The target is CopZ, a small copper chaperone that carries copper ions inside the cell. Its sequence, which may represent a single domain, is: MRTMKKAVFQMEPFSCPSCVKKIEGALARANGVQKVKVLFHSNKVRVEFDEAIVAANDLQELIEKLGYPVLSLKVA

The starting binder is a helical minibinder of 73 residues: SPRLQRAIRRLERQINRLSDQVFRLQAFVMYTEANDPGAGGRRAVRRARRQMRRLTRQANRLERQLDRLEALD

Backbone model:
Amino acid sequence: MRTMKKAVFQMEPFSCPSCVKKIEGALARANGVQKVKVLFHSNKVRVEFDEAIVAANDLQELIEKLGYPVLSLKVA
Amino acid sequence: SPRLQRAIRRLERQINRLSDQVFRLQAFVMYTEANDPGAGGRRAVRRARRQMRRLTRQANRLERQLDRLEALD
Repeated sequence: MRTMKKAVFQMEPFSCPSCVKKIEGALARANGVQKVKVLFHSNKVRVEFDEAIVAANDLQELIEKLGYPVLSLKVA
Repeated sequence: SPRLQRAIRRLERQINRLSDQVFRLQAFVMYTEANDPGAGGRRAVRRARRQMRRLTRQANRLERQLDRLEALD
């Protein structure tokens, strides 16, 4: 498990509940992603992922390609 | 831990209930702004937006608690 990491993406405020489903669905389908949780009221996205398979920045690009700007990223 | 998982699920349900209330108020606001733009409608919208802010603050506090519990998992 030395390659499993957690990322927290700080998001611009979410405007609609459908954003949750779109972001969670897209991230859950990405290779190397194990868990996804969108914190709608805190404007955060949490992802558990395998760093050997996917980089946190690739996940950020995925979120932004869906149309949801990411303000900052923390990886632990 | 089964106790931690039960607490997480309970908290998720509470947050979902608050979210549903906020979104119903948002729908009321959108409808009222489109269909009752006078002073009465504006007052109703202000009241709904205040309630939305209160519920959103409560949901945010619960989300922070959820975040702490999931860190223990």

The site on CopZ includes a loop and helix bearing Ser15, Cys16, Pro17, Val20 and Lys21. Nearby are strands bearing Lys6, Lys37, Val38, Leu39, Lys44, Arg46 and Glu48, and a loop formed by Phe40, His41 and Ser42.

Every structure and binding effect described here is computed, not measured. Each round makes replacements in the parent sequence, meaning the best binder so far.

Round 1 introduces E12S and Q26M in the binder's first helix and A59V in its second. The starting binder has no reliable pose, so the old residues have no known partners. In essence, these replacements reduce predicted binding. The variant also lacks a dependable pose, leaving no contacts to explain the result, and it is set aside.

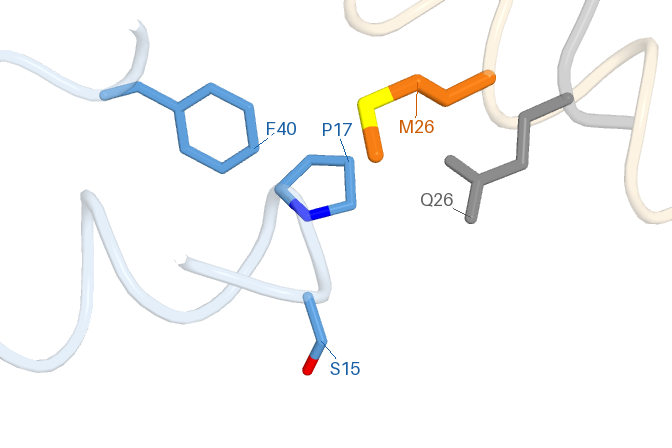
Q26M with target Ser15, Pro17 and Phe40; in the close-ups, the old side chain is gray, the new one orange and target residues blue. Here and below, any dashes link polar atoms that lie close in one sampled model; the text goes by what most predictions agree on, which may be fewer bonds.

Round 2 tries N16D in the first helix and R54K in the second, again with no known partners for the old residues. When these enter the parent sequence, predicted binding improves, and both are kept. A defined pose appears, in which binder Asp16 forms a salt bridge with target Lys37, while binder Lys54 makes no lasting contact. The new charge pair is the likelier cause, although the two changes are not tested apart.

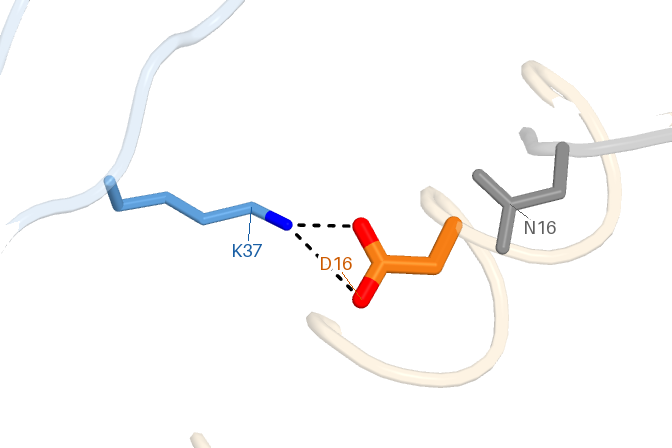
N16D with target Lys37.

Round 3 makes A59T and L66W in the second helix. Binder Ala59 rests against target His41, and binder Leu66 grazes target Leu39. The variant shows poorer predicted binding and is dropped. Its pose becomes uncertain. Both new side chains are larger, so crowding is a possible reason.

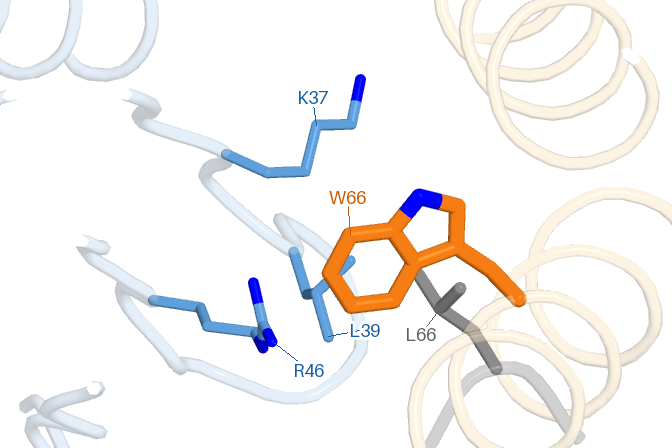
L66W with target Lys37, Leu39 and Arg46.

Round 4 pairs F23G with A59L. Binder Phe23, in the first helix, lies against target Pro17 and Phe40, while binder Ala59 meets target His41. Predicted binding moves downward, and the parent sequence stands. No reliable pose remains. Glycine removes a hydrophobic ring and tends to destabilize helices, either of which could contribute, as could the extra bulk at binder position 59.

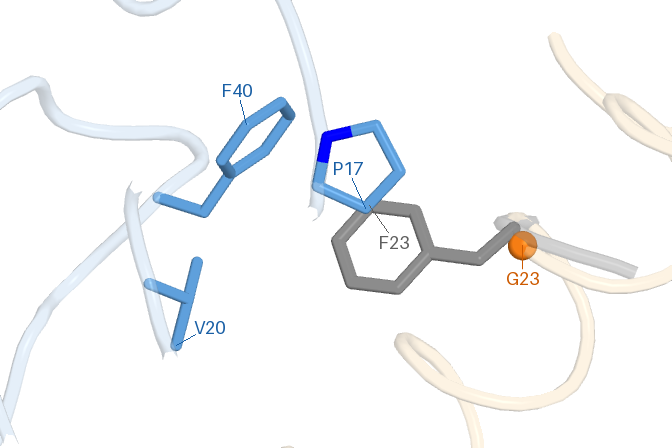
F23G overlaid on the parent's pose, with target Pro17, Val20 and Phe40.

Round 5 combines E12D and A59R. Binder Glu12 forms a salt bridge with target Lys35, and binder Ala59 still sits against target His41. For the complex, this is a strongly affinity-reducing change in the model, and it is discarded. The binder again has no settled placement. Aspartate keeps the charge but shortens its reach, while arginine may be too large for alanine's spot and brings positive charge toward an already basic surface.

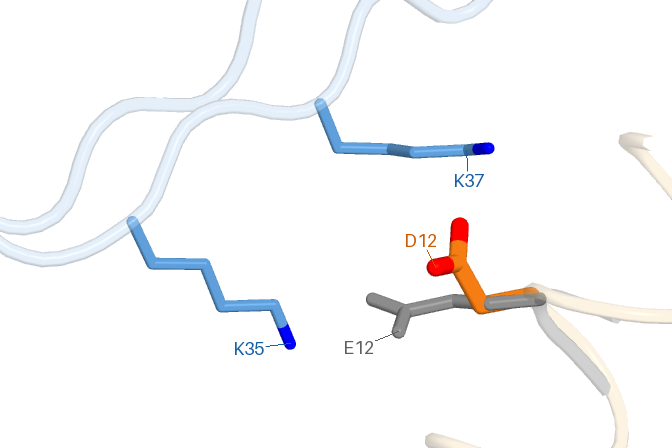
E12D overlaid on the parent's pose, with target Lys35 and Lys37.

Round 6 introduces A27V in the first helix and N60D in the second. Binder Ala27 has no stable partner, and binder Asn60 leans on target His41. The computed verdict is a large gain, and the variant becomes the parent sequence.

The pose shifts. Binder Val27 now packs against target Pro17, and binder Asp60 only brushes target His41 and Ser42. Binder Glu12 leaves target Lys35 to pair with Lys6 and lie against Arg46, though near the like-charged Glu48. Binder Asp16 loses its salt bridge to target Lys37, and binder Glu63 leaves target Leu39. Valine's added hydrophobic surface plausibly suits the proline ring, but the gain may belong to the whole rearrangement.

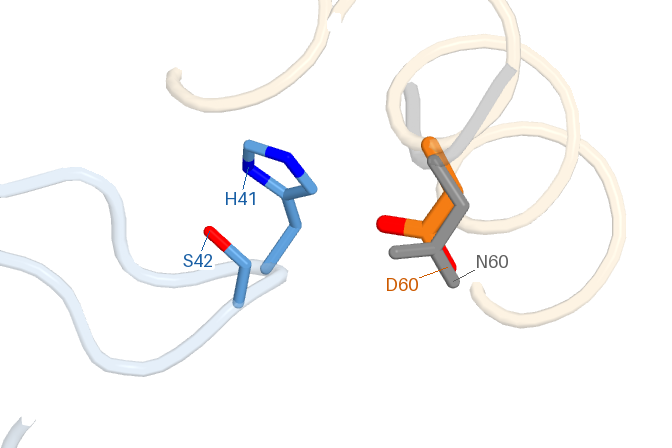
N60D with target His41 and Ser42, the earlier binder overlaid on the new pose.

Round 7 tests D16N and V22I in the first helix. Binder Asp16 now lies along target Lys37 and forms a salt bridge with Arg46, while binder Val22 contacts target Phe40 and His41. The net effect is to reduce predicted binding, so neither is kept. Binder Asn16 stays against target Lys37 without the bridge, and binder Ile22 keeps valine's partners. Binder Ser19 loses hydrogen bonds to target His41. Those losses probably outweigh the additions, which include a bridge from binder Glu70 to target Arg46.

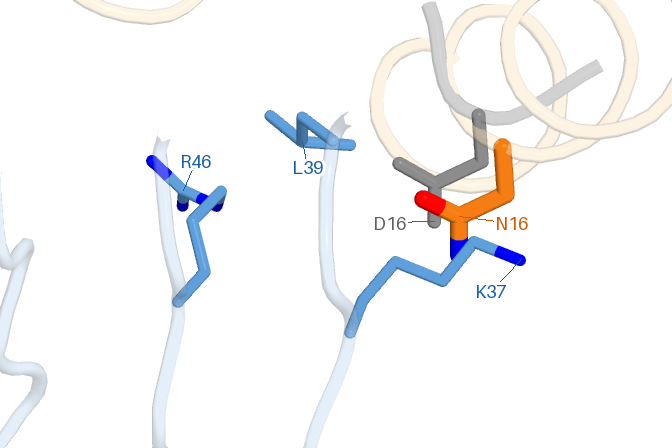
D16N with target Lys37, Leu39 and Arg46.

Round 8 brings Q26H together with A59L. Binder Gln26 touches target Phe40, and binder Ala59 touches target His41. With these in the parent sequence, predicted binding declines sharply, and they are rejected. Binder His26 reaches target Pro17 as well as Phe40, and binder Leu59 still meets target His41. However, target Arg46 trades its bridge with binder Asp16 for one with Glu70, and binder Ser19 leaves target Leu39. The bulkier side chains may disturb how the helices sit.

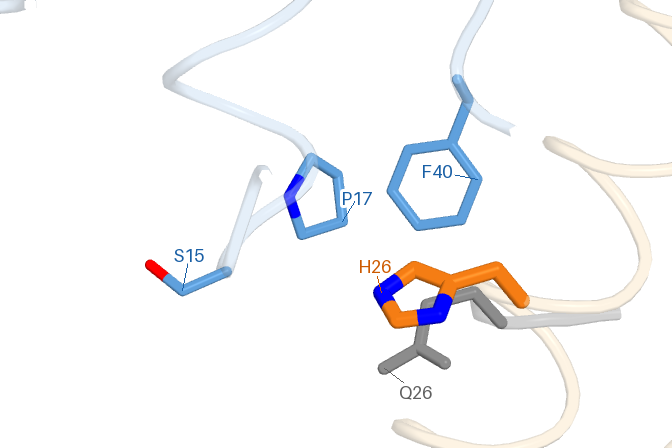
Q26H with target Ser15, Pro17 and Phe40.

Round 9 makes S19D, M30E and E33Q along the first helix. Binder Ser19 contacts target Leu39 and His41, hydrogen bonding to the backbone of Phe40 and His41 and to the His41 side chain. Binder Met30 rests on target Pro17, and binder Glu33 has no regular partner. The variant shows better predicted binding, and all three are carried forward.

Binder Asp19 preserves serine's hydrogen bonds, adds packing against target Lys37 and Phe40, and forms a salt bridge with Lys37. Binder Glu30 stays on target Pro17, which binder Gln26 now also reaches, while binder Gln33 remains free. A carboxylate can both accept hydrogen bonds and pair with lysine, making S19D the likeliest contributor, though it is not isolated.

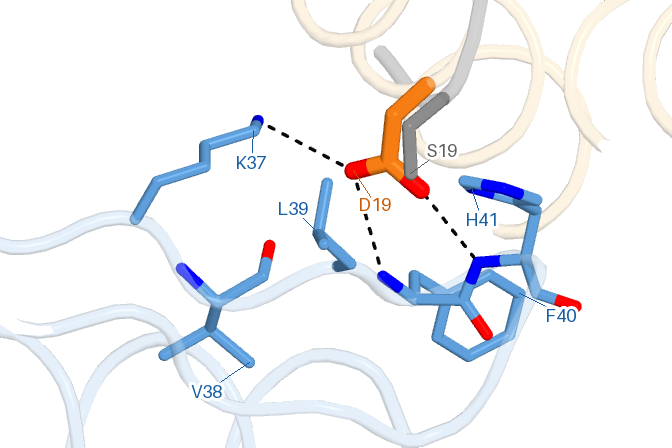
S19D with target Lys37, Val38, Leu39, Phe40 and His41.

Round 10 applies D60R and E63Y to the second helix. Binder Asp60 skims target His41 and Ser42, whereas binder Glu63 hydrogen bonds to both and forms a salt bridge with target Lys44. Predicted binding heads steeply downward, and the parent sequence is retained. Binder Arg60 finds no lasting partner, and binder Tyr63 merely lies against target Ser42 and Lys44. The bridges from binder Glu12 to target Arg46 and from binder Asp19 to target Lys37 also go. Removing two acids beside a basic surface is a likely cause.

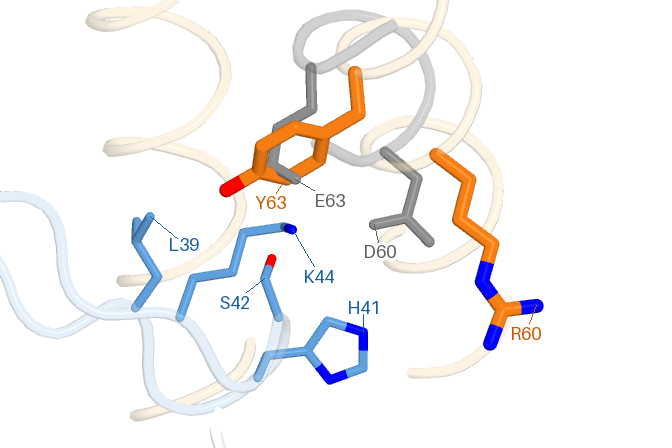
E63Y and D60R with target Leu39, His41, Ser42 and Lys44.

Round 11 tries F23V and E30Q in the first helix and R42Q in the second. Binder Phe23 spans target Pro17, Val20, Lys21 and Phe40, binder Glu30 touches target Pro17, and binder Arg42 has no steady partner. The combination is predicted to be affinity-reducing and is not kept. Binder Val23 reaches only target Phe40, binder Gln30 hydrogen bonds to the backbone of target Ser15, and binder Gln42 stays unengaged. Salt bridges also reshuffle. As with glycine earlier, a smaller residue at binder position 23 probably leaves the hydrophobic patch poorly covered.

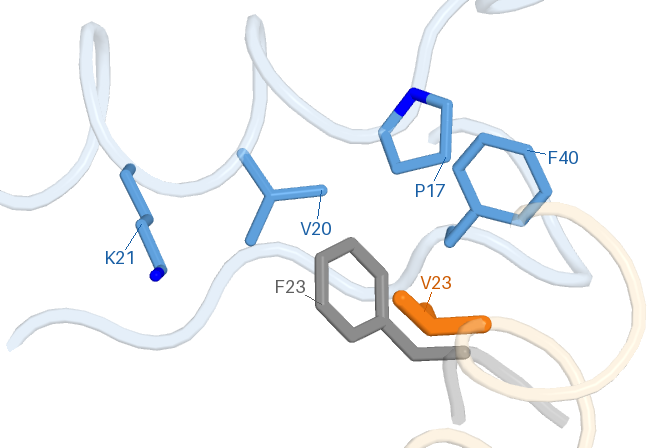
F23V with target Pro17, Val20, Lys21 and Phe40.

Round 12 introduces E63R and E70W in the second helix. Binder Glu63 engages target His41, Ser42 and Lys44, and binder Glu70 pairs with target Lys6. The modelled verdict is a heavy loss, and both are discarded. No trustworthy pose survives. Each replacement removes a lysine's acidic partner, and the new arginine may also repel target Lys44.

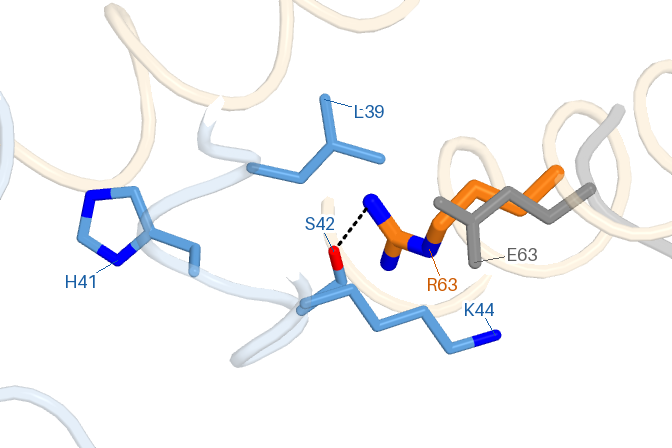
E63R with target Leu39, His41, Ser42 and Lys44.

Round 13 pairs D16Y with the second-helix replacement D67N. Binder Asp16 lies against target Lys37 and bridges to Arg46, while binder Asp67 has no consistent contact. Together they leave predicted binding about as it was, so the parent sequence stays. Binder Tyr16 packs against target Lys37 and Leu39 and hydrogen bonds to Arg46, and binder Asn67 grazes target Lys44 and Lys74. Binder Glu70 gains a bridge to target Arg46 as binder Asp19 loses its bridge to target Lys37. Tyrosine's packing and hydrogen bond may make up for the missing charge.

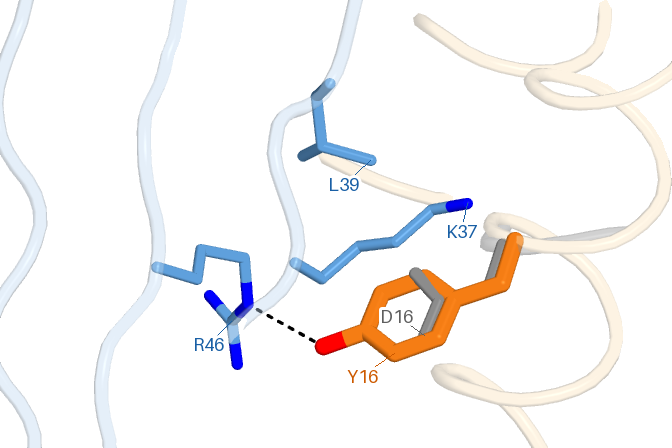
D16Y with target Lys37, Leu39 and Arg46.

Round 14 combines I15Y, in the first helix, with E63A. Binder Ile15 lightly touches target Leu39, His41 and Arg46, and binder Glu63 holds its polar links to target His41, Ser42 and Lys44. Once these are introduced, predicted binding falls markedly, and the variant is dropped. Binder Tyr15 packs against and hydrogen bonds to target Ser42, but binder Ala63 has no steady contact. The tyrosine apparently cannot compensate for glutamate's lost network, and may itself be a poor fit.

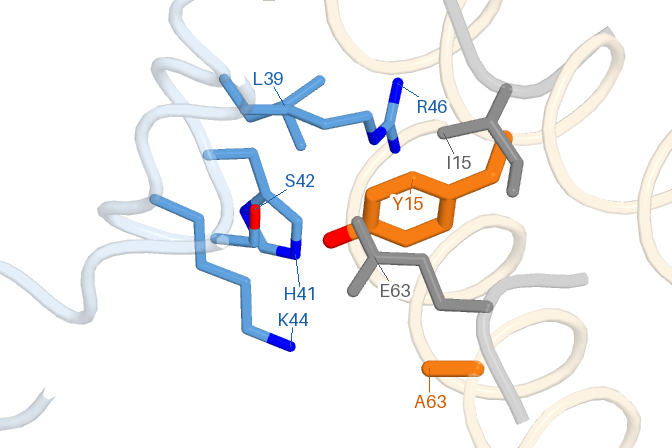
I15Y and E63A with target Leu39, His41, Ser42, Lys44 and Arg46.

Round 15 tests D16T and D19F. Binder Asp16 bridges to target Arg46, while binder Asp19 bridges to target Lys37 and hydrogen bonds to the Phe40 and His41 loop. The variant shows much poorer predicted binding and is rejected. Its pose is unresolved. Both charges are gone, and phenylalanine probably fits badly where serine and aspartate could each hydrogen bond to the loop.

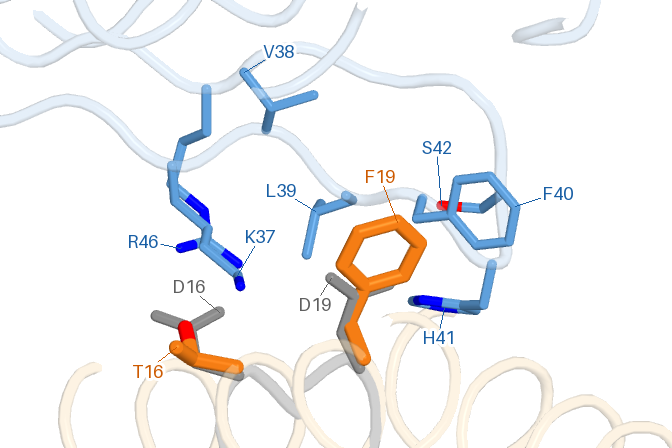
D19F and D16T overlaid on the parent's pose, with target Lys37 through Ser42 and Arg46.

Round 16 makes I8F, early in the first helix, and E63H. Binder Ile8 just reaches target Lys6, and binder Glu63 engages target His41, Ser42 and Lys44. The predicted direction is sharply downward, and the parent sequence is unchanged. Binder Phe8 remains marginal. Binder His63 hydrogen bonds to target Ser42 and touches Lys44, but lacks the salt bridge and the bond to His41. Binder Asp19 also loses target Lys37. Together with the tyrosine, arginine and alanine variants, this suggests that binder position 63 needs its negative charge.

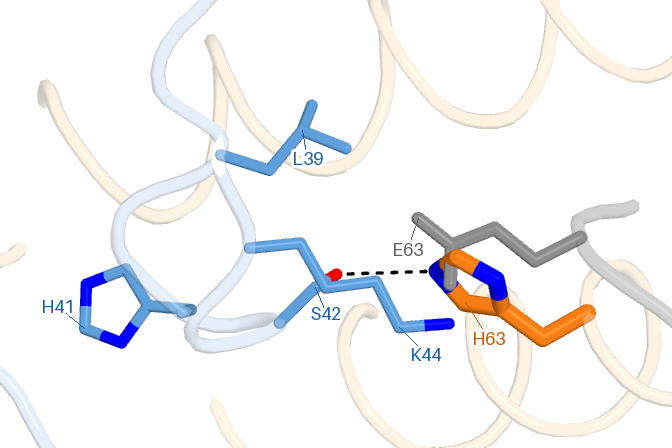
E63H with target Leu39, His41, Ser42 and Lys44.

Round 17 introduces V22N and Q26R. Binder Val22 sits against target Phe40 and His41, and binder Gln26 against target Pro17 and Phe40. The pair is strongly affinity-reducing in the model and is not adopted. Binder Asn22 hydrogen bonds to target His41 but leaves Phe40, and binder Thr56 loses target His41. Binder Arg26 keeps glutamine's partners and adds a hydrogen bond to the backbone of target Ser15. The new bonds probably do not repay the lost packing and the cost of shielding polar groups from water.

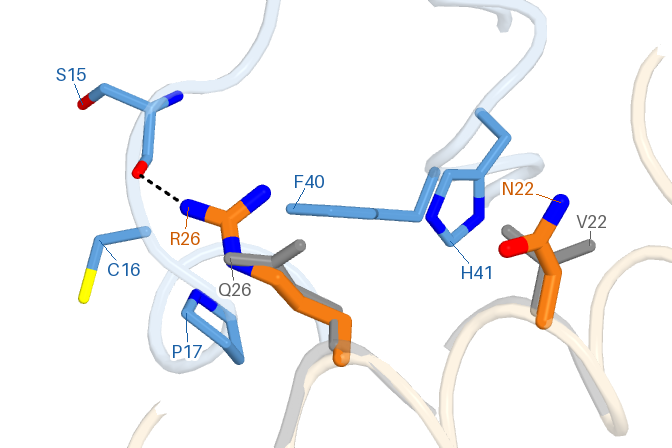
Q26R and V22N with target Ser15, Cys16, Pro17, Phe40 and His41.

The best design overall comes from round 9 and carries N16D, S19D, A27V, M30E, E33Q, R54K and N60D. It has a confidently modelled interface and far better predicted binding than the starting binder. Its sequence is: SPRLQRAIRRLERQIDRLDDQVFRLQVFVEYTQANDPGAGGRRAVRRARRQMRKLTRQADRLERQLDRLEALD

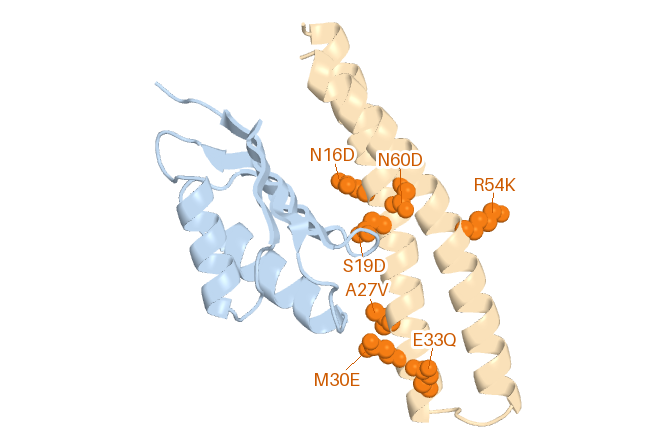
The whole final complex, with the target pale blue, the binder pale orange and side chains that differ from the start as orange spheres.

Against CopZ, the predictions favor acidic side chains facing the basic strands. Binder Glu12 pairs with target Lys6 and Arg46, binder Asp16 with target Arg46, binder Asp19 and Asp20 with target Lys37, and binder Glu70 with target Lys6. Binder Glu63 pairs with target Lys44, and it and Asp19 also hydrogen bond to the loop around target His41. Binder position 16 has some latitude, since tyrosine appears tolerated.

The predictions also favor hydrophobic cover for target Pro17 and Phe40, from an aromatic ring at binder position 23 and valines at 22 and 27, flanked by Gln26 and Glu30. Against target His41, binder Thr56 and a small Ala59 complete the fit.

They disfavor removing the acid at binder position 63, shrinking 23, enlarging 59, placing a bulky nonpolar residue at 19, and trading packing at 22 for a hydrogen bond. Because the replacements always come in groups, the best-supported lessons are those that recur across rounds, at binder positions 23, 59 and 63.